# Substitutions in an Antibody Fv Facing a Bacterial RelE/ParE-Family Toxin

The target is a bacterial toxin of the RelE/ParE family, from type II toxin-antitoxin systems. The binder is an antibody Fv, with a heavy-chain variable domain (HC) and a light-chain variable domain (LC). Binder residues carry the HC or LC label, and each chain is numbered sequentially from its first residue. Structures and binding changes alike come from computer prediction, not from the lab.

Target sequence: MAEVSIRFHPLAAEEAEAARSWYFQRNASLSDAFLQELDVAVRNIAEGPERWPSFHSRFRRYLLRRFPFSVVYRSKGAVIEVLAVAHHRRKPGYWRDR

Starting design: VH: QVQLQESGPGLVKPSETLSLTCTVSGGKINREIERWTWIRQSPGKGLEWIGHITYSGSTNYNPSLKSRLTISIDTSKTQFSLKLSSVTAADTAIYYCVRSFNAYSYLIWGQGTMVTVSS VL: DIQMTQSPSSLSASVGDRVTITCQASQDIDDYLNWYQQKPGKAPKLLIYDASNLHTGVPSRFSGSGSGTDFTFTISSLQPEDIATYFCQHYDDTRAAFGGGTKVEIK

The predicted pose of the binder on its target:
Amino acid sequence: MAEVSIRFHPLAAEEAEAARSWYFQRNASLSDAFLQELDVAVRNIAEGPERWPSFHSRFRRYLLRRFPFSVVYRSKGAVIEVLAVAHHRRKPGYWRDR
Amino acid sequence: QVQLQESGPGLVKPSETLSLTCTVSGGKINREIERWTWIRQSPGKGLEWIGHITYSGSTNYNPSLKSRLTISIDTSKTQFSLKLSSVTAADTAIYYCVRSFNAYSYLIWGQGTMVTVSS
Amino acid sequence: DIQMTQSPSSLSASVGDRVTITCQASQDIDDYLNWYQQKPGKAPKLLIYDASNLHTGVPSRFSGSGSGTDFTFTISSLQPEDIATYFCQHYDDTRAAFGGGTKVEIK
């Protein structure tokens, strides 16, 4: 099966880096674990983008297991756009206009 | 905090190989979503994306440089490198190493190192 | 392969002037185009992403527009701190291409 392409929205990439940096300041092992779960999330989304729950109509959400973050994405042709790496305390749908 | 530092000779003779290393500190090279990237900037061409490499060794190169270009990675030393063969004065530039997500979100830049190609 | 043609290569304007910079892509790139500001001796700083969206903390005098092949970057009222070189950048999942840059100076 052909792999889909993953595109990180610039603000989603910044959210991921901000989370990584926050965890690193607490414990470097948490930072590594966060990035590992994010990497797994991106791979799982790429392998089966339609497997994960619909979220706010035309978006989908992948929940990280150990961290209070979701990867919010949508399909745009052959490209999967990651719109947010969203902390669960953020306002729902803040990323909709991205 | 992840930091990137370029190192290598500042002067390279024409027709020789330019070789640079980027050392990554405060983090690891172990995630496939990261792109370990080289970008250069010269007075004649401005900013130019050179290429990148992933943790697994997958590379993408600027087509204009591809025939002369090798990017490699050493995850155990947390380093990645650039080799550009058969250099000319047109390769004189400041070379930056950059950590990005995918090919295009340039989040962390090195300080840059000037490379001059001159006889 | 995608080529970005940026114009002008340099310009000189007075404080308060409206400044316009353009980029043309060699083929349709949808809205996958960023604008960067670079001050001497510094790494480039993202100003506008995906053609028209202002990056966090960027003053509202900066704006971008366009899609497809023709893109415009505007400074509505040029300030002394805006002296810099500005670059457009096309990107996709495998590569990026920069425009040639526009050096902006104050008269």

In the starting model, the binder sits across the target's helices and the strand and loop leading into them. HC Ile33 packs on target Leu38, Asp39 and Val42, while its neighbor HC Arg31 covers Leu35, Gln36 and Asp39. HC Phe101 rests on target Ala13 and Ala16, beside a salt bridge from HC Arg99 to target Glu17. On the light-chain side, LC Tyr49 packs on target His9, Pro10 and Leu11, and LC His55 reaches Leu11 and Glu14. LC Tyr91 meets target Arg7.

Each variant below is built on the current lead, the best design so far, and is compared with it. Before reading each outcome, it is worth guessing from the side chains alone.

## LC H55F

Predicted binding to the target after LC H55F: reduced, tentatively. The starting design remains the current lead. There, LC His55 packs on target Leu11 and Glu14 and also hydrogen-bonds to Glu14. Phenylalanine cannot make that hydrogen bond, which may be part of the cost. The variant's interface is not modelled with confidence, so its new contacts cannot be read.

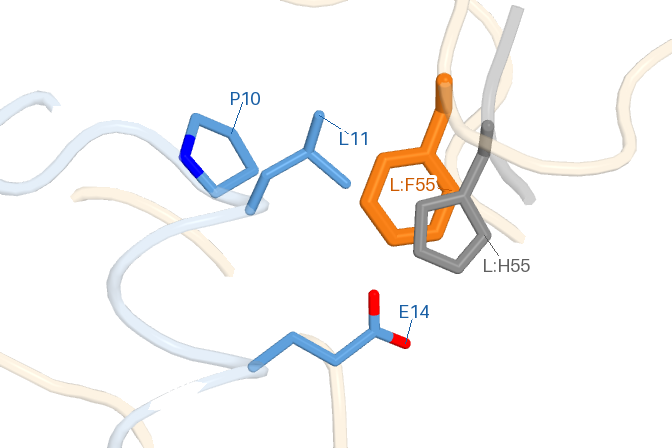
LC H55F, with the old side chain in gray, the new one in orange and target residues Pro10, Leu11 and Glu14 in blue. Throughout, dashed lines are the polar contacts of just the one model drawn; the discussion ignores those that don't recur across predictions.

## HC R31Y + HC R35Y + LC H55F

In silico, HC R31Y + HC R35Y + LC H55F should raise affinity for the target, and this variant becomes the current lead. HC Tyr31 keeps what HC Arg31 had: a side-chain hydrogen bond to the backbone of target Asp32, and packing on Leu35, Gln36 and Asp39. HC residue 35 has no steady target contact before or after. LC Phe55 still packs on target Leu11 and Glu14, without the hydrogen bond.

Elsewhere, HC Phe101 gains packing on target Glu17 and Leu35, while HC Tyr104 loses its contacts with Arg7 and Phe8. LC H55F alone is predicted to hurt, so the gain depends on the company it keeps, but nothing here separates the two heavy-chain substitutions.

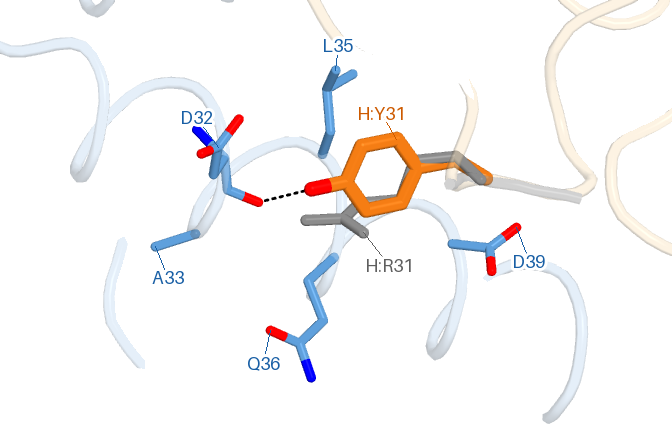
HC R31Y beside target residues Asp32, Ala33, Leu35, Gln36 and Asp39.

## HC S105D + LC F55W

Here HC S105D + LC F55W is examined. Predicted binding to the target is greatly diminished by it, and the current lead stays. In that lead, HC Ser105 packs on target Pro10, and LC Phe55 packs on Leu11 and Glu14. The variant has no reliably modelled interface to compare. One plausible problem is the charge that aspartate brings to a spot facing nonpolar proline, though the bulkier tryptophan could equally be at fault.

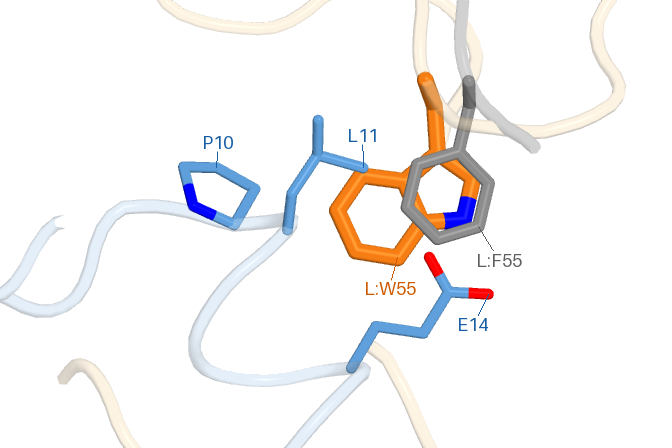
LC F55W beside target residues Pro10, Leu11 and Glu14.

## HC I33N + LC Y49L

With HC I33N + LC Y49L, the overall complex seems much more loosely bound in the prediction, so the current lead is kept. HC Ile33 packs on target Leu38, Asp39 and Val42, and its backbone hydrogen-bonds to Asp39. LC Tyr49 covers target His9, Pro10 and Leu11. Asparagine is polar and probably suits the Leu38 and Val42 surface poorly. With the new interface unresolved, the two losses cannot be weighed against each other.

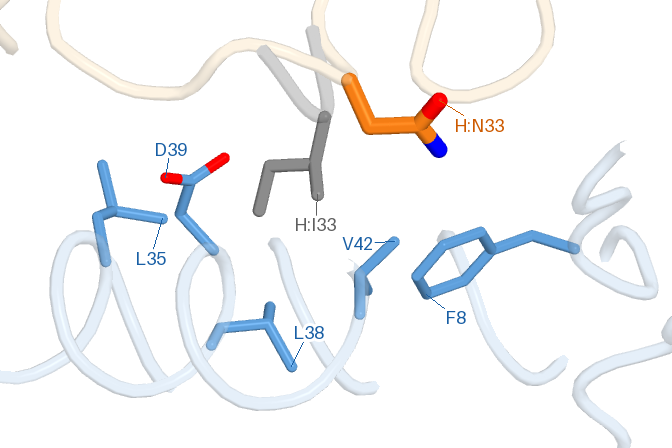
HC I33N beside target residues Phe8, Leu35, Leu38, Asp39 and Val42.

## HC F101V + LC Y91R

Predicted binding to the target after HC F101V + LC Y91R: strongly reduced, tentatively. The current lead does not change. Its HC Phe101 spreads over target Phe8, Ala13, Ala16, Glu17 and Leu35, a broad patch that the smaller valine would likely cover less well. Its LC Tyr91 packs on and hydrogen-bonds to target Arg7, where the variant places a second arginine. No confident interface emerges, so the share of each substitution is unknown.

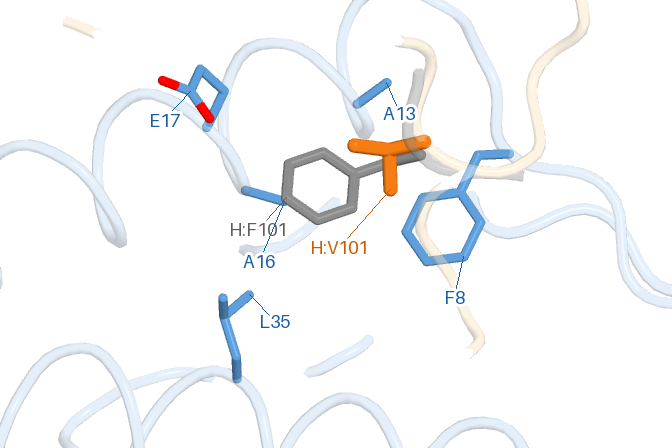
HC F101V beside target residues Phe8, Ala13, Ala16, Glu17 and Leu35.

## HC I29H + LC Y32R

In silico, HC I29H + LC Y32R should raise affinity for the target, and the variant becomes the current lead. The contacts at the two sites do not say why. HC residue 29 has no steady target contact before or after, and LC Tyr32, which only grazes target Arg7 and Lys76, gives way to an arginine with no steady contact.

The changes lie nearby. HC Lys28 trades its salt bridge with target Asp32 for a backbone hydrogen bond to the same residue. The side chains of HC Asn102 and HC Tyr104 now both hydrogen-bond to the backbone of target Phe8.

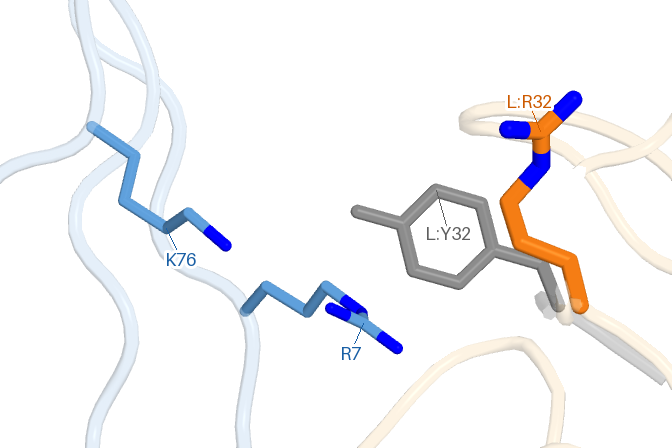
LC Y32R beside target residues Arg7 and Lys76.

## HC E34L

Here HC E34L is examined. Predicted binding to the target is greatly enhanced by it, and it becomes the current lead. As a single substitution, it takes the whole credit. Yet HC Glu34 has only marginal contact with target Leu35, and HC Leu34 has no steady contact at all. The benefit therefore does not come from a new contact. Removing a negative charge near a nonpolar leucine may help, but the model does not settle the matter.

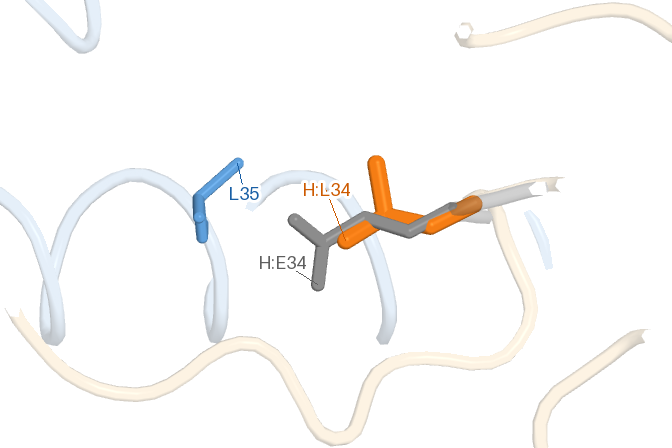
HC E34L beside target residue Leu35.

## HC Y31L + HC I33V

With HC Y31L + HC I33V, the overall complex seems much more loosely bound in the prediction, and the current lead stays. HC Leu31 keeps its packing on target Leu35 and Asp39 but loses Gln36 and the hydrogen bond to the backbone of Asp32. HC Val33 still packs on target Val42 and keeps its backbone hydrogen bond to Asp39, but no longer packs on Leu38 or Asp39.

New packing by HC Gln1 on target Phe24 and by HC Phe101 on Leu38 does not compensate. The likely theme is lost coverage, since both new side chains are smaller.

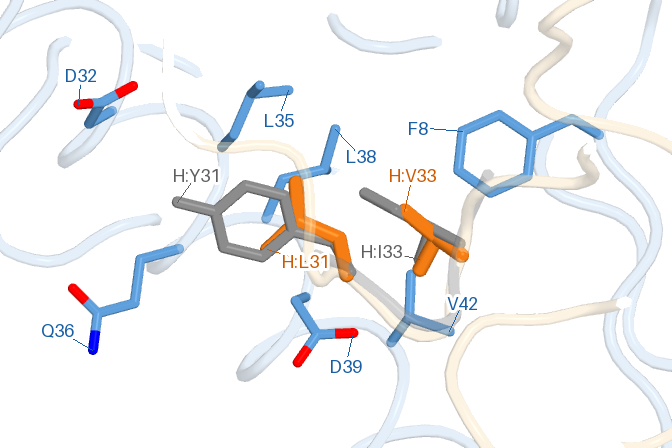
HC Y31L and HC I33V beside target residues Phe8, Asp32, Leu35, Gln36, Leu38, Asp39 and Val42.

## HC R99W + HC F101Y + HC I108R

Predicted binding to the target after HC R99W + HC F101Y + HC I108R: strongly reduced, tentatively. The current lead is retained. HC Arg99 forms a salt bridge with target Glu17; HC Trp99 packs on Arg20 instead. HC Tyr101 keeps all the packing of HC Phe101 and adds a hydrogen bond to Glu17. HC Arg108 gives up packing on Glu17 for a salt bridge with Glu14, and HC Tyr104 loses its packing on Arg7.

Losing the HC Arg99 salt bridge is a reasonable suspect, but the three substitutions are not tested apart. New polar contacts, at any rate, do not rescue the variant.

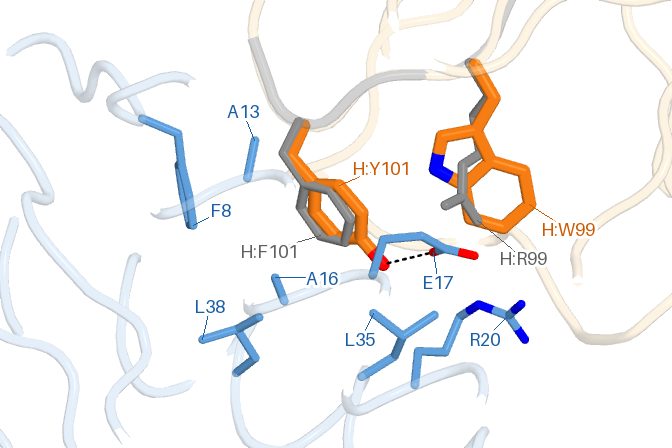
HC R99W and HC F101Y beside target residues Phe8, Ala13, Ala16, Glu17, Arg20, Leu35 and Leu38.

## HC G26D + HC E32D

In silico, HC G26D + HC E32D should raise affinity for the target, and this variant takes over as the current lead. HC Gly26 merely brushes target Arg20 and Phe24. HC Asp26 forms a salt bridge with Arg20, adds a backbone hydrogen bond to it and packs on Phe24, though it also sits near the like charge of Glu17. HC residue 32 goes the other way, losing its backbone hydrogen bond to target Asp39.

The opposite charges of HC Asp26 and target Arg20 offer a likely reason for the gain, although the pair is only tested together.

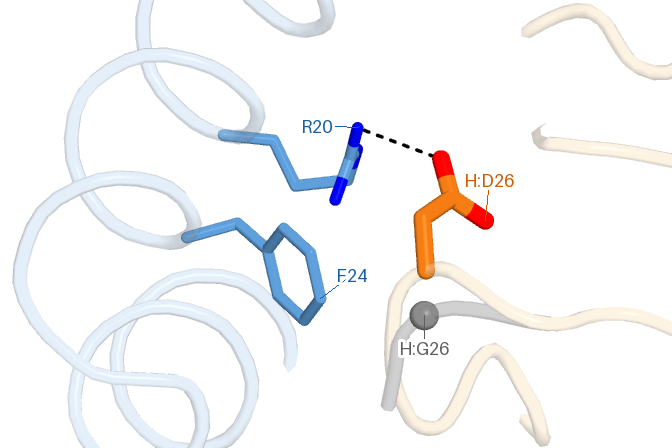
HC G26D beside target residues Arg20 and Phe24.

## LC Y91H

Here LC Y91H is examined. Predicted binding to the target is essentially unaffected by it, and the current lead is not replaced. By this stage LC Tyr91 has only a light touch on target Arg7, and LC His91 has the same. LC Asp93 gains a salt bridge with Arg7, with no visible benefit overall. Swapping one marginal polar contact for another probably changes little.

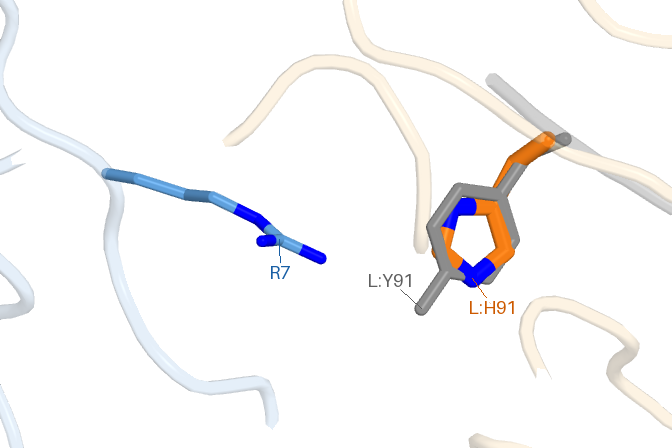
LC Y91H beside target residue Arg7.

## HC D26G + HC H29I + LC F55H

With HC D26G + HC H29I + LC F55H, which returns three positions to their starting residues, the overall complex seems much more loosely bound in the prediction. The current lead holds. HC Gly26 keeps the backbone hydrogen bond to target Arg20 but loses the salt bridge and the packing on Phe24. HC His29, which in the lead packs on target Arg20 and Leu35 and hydrogen-bonds to Arg20, becomes an isoleucine without steady contact. LC His55 regains a hydrogen bond to target Glu14 but gives up Pro10 and Leu11.

The binder also shifts on the target, and HC Tyr104 loses Arg7 and Phe8. Fewer contacts around Arg20 may contribute, but the blame cannot be divided.

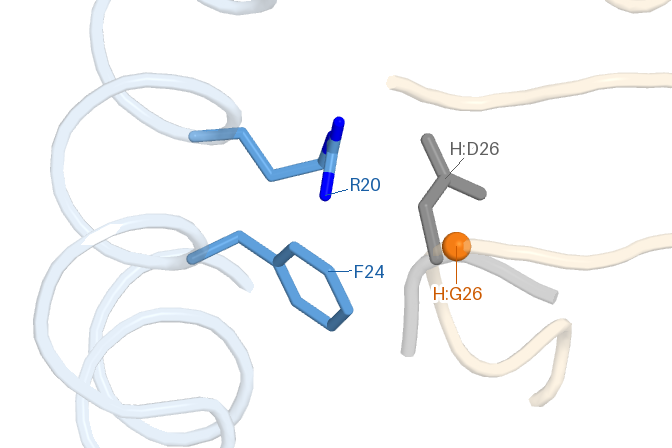
HC D26G beside target residues Arg20 and Phe24.

## HC G27Y + LC Y49L + LC F55M

Predicted binding to the target after HC G27Y + LC Y49L + LC F55M: strongly reduced, tentatively. The current lead is unchanged. HC Tyr27 finds only a fleeting contact with target Asp32. LC Leu49 keeps Pro10 and Leu11 but loses His9, and LC Met55 keeps only Glu14 of the Pro10, Leu11 and Glu14 patch. HC Asp26 also loses its backbone hydrogen bond to Arg20. Replacing two aromatic side chains probably thins the light-chain packing, though HC G27Y may matter too.

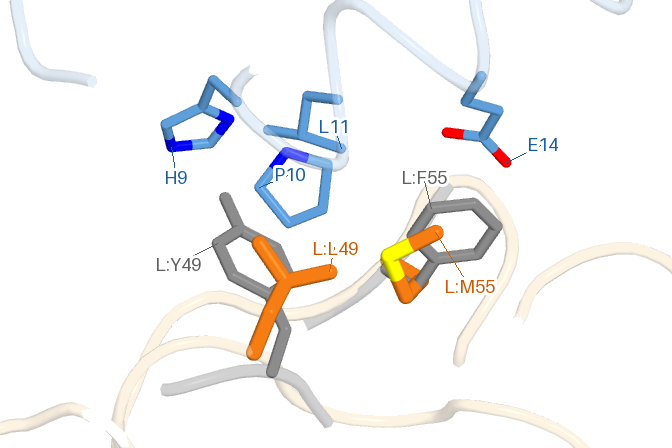
LC Y49L and LC F55M beside target residues His9, Pro10, Leu11 and Glu14.

## HC Y104I + HC I108W

In silico, HC Y104I + HC I108W should lower affinity for the target, so the current lead stays. HC Tyr104 packs on target Arg7 and Pro10 and hydrogen-bonds to the backbone of Phe8; HC Ile104 keeps only the Arg7 packing. HC Trp108 extends the packing on Glu17 to Ala13 and Glu14, but HC Ser105 loses Pro10 and HC Leu107 loses Ala13. Isoleucine has no hydroxyl to replace the lost hydrogen bond, a plausible part of the cost.

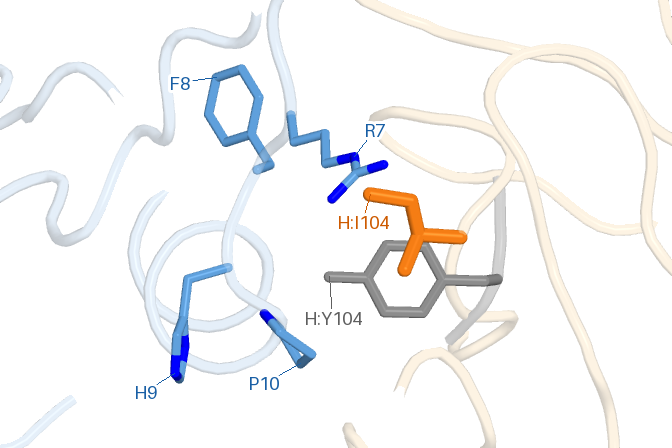
HC Y104I beside target residues Arg7, Phe8, His9 and Pro10.

## LC Y91I

Here LC Y91I is examined. Predicted binding to the target is diminished by it, and the current lead stands. LC Ile91 loses even the light touch on target Arg7, LC Arg32 now sits close to that like charge, and HC Tyr104 no longer packs on Pro10. Isoleucine offers no polar group near Arg7, unlike tyrosine or histidine, which may explain the difference.

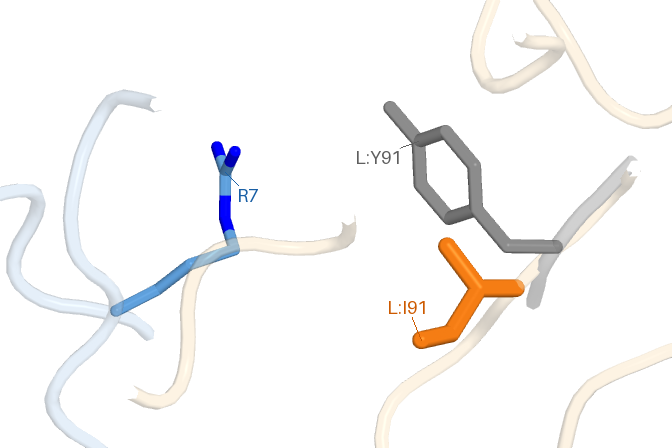
LC Y91I beside target residue Arg7.

## The final design

The best design overall is the variant that introduced HC G26D + HC E32D. It is predicted to bind far better than the starting design, and its interface is modelled with confidence.

Final design: VH: QVQLQESGPGLVKPSETLSLTCTVSDGKHNYDILYWTWIRQSPGKGLEWIGHITYSGSTNYNPSLKSRLTISIDTSKTQFSLKLSSVTAADTAIYYCVRSFNAYSYLIWGQGTMVTVSS VL: DIQMTQSPSSLSASVGDRVTITCQASQDIDDRLNWYQQKPGKAPKLLIYDASNLFTGVPSRFSGSGSGTDFTFTISSLQPEDIATYFCQHYDDTRAAFGGGTKVEIK

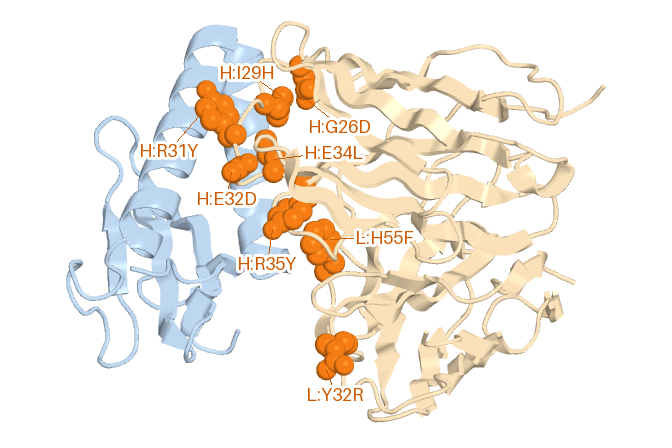
The whole final complex, with the target in pale blue, the binder in pale orange and the side chains that differ from the start as orange spheres.

## What this target wants from a binder

The predictions favor a heavy chain that lays snug, mostly nonpolar side chains along the target's helices. HC Ile33 fills the patch at Leu38, Asp39 and Val42, and variants with asparagine or valine there fare much worse, always alongside another substitution. HC Tyr31 covers Leu35, Gln36 and Asp39. HC Phe101 spans Phe8 to Leu35; valine and even tyrosine appear only in much weaker variants, again in combination.

Charge pays where it meets its opposite. HC Arg99 faces Glu17 and HC Asp26 faces Arg20, and variants that remove either one are predicted to lose heavily, though never as single substitutions. HC Tyr104 suits the edge at Arg7, Phe8 and Pro10, where it combines packing with a hydrogen bond.

On the light chain, aromatic residues at 49 and 55 suit the His9 to Glu14 stretch. Leucine at 49 appears twice in much weaker variants. At 55, phenylalanine works only in the right context, since alone in the starting design it is predicted to hurt, while tryptophan, histidine and methionine all appear in weaker combinations later. At LC 91, single substitutions give cleaner evidence: histidine is tolerated and isoleucine is not.

The clearest single gain, HC E34L, adds no target contact, so contact counting alone would miss it. What to avoid, on these predictions, is shrinking the core side chains, breaking the charge pairs, or trusting a new polar contact to repay lost packing.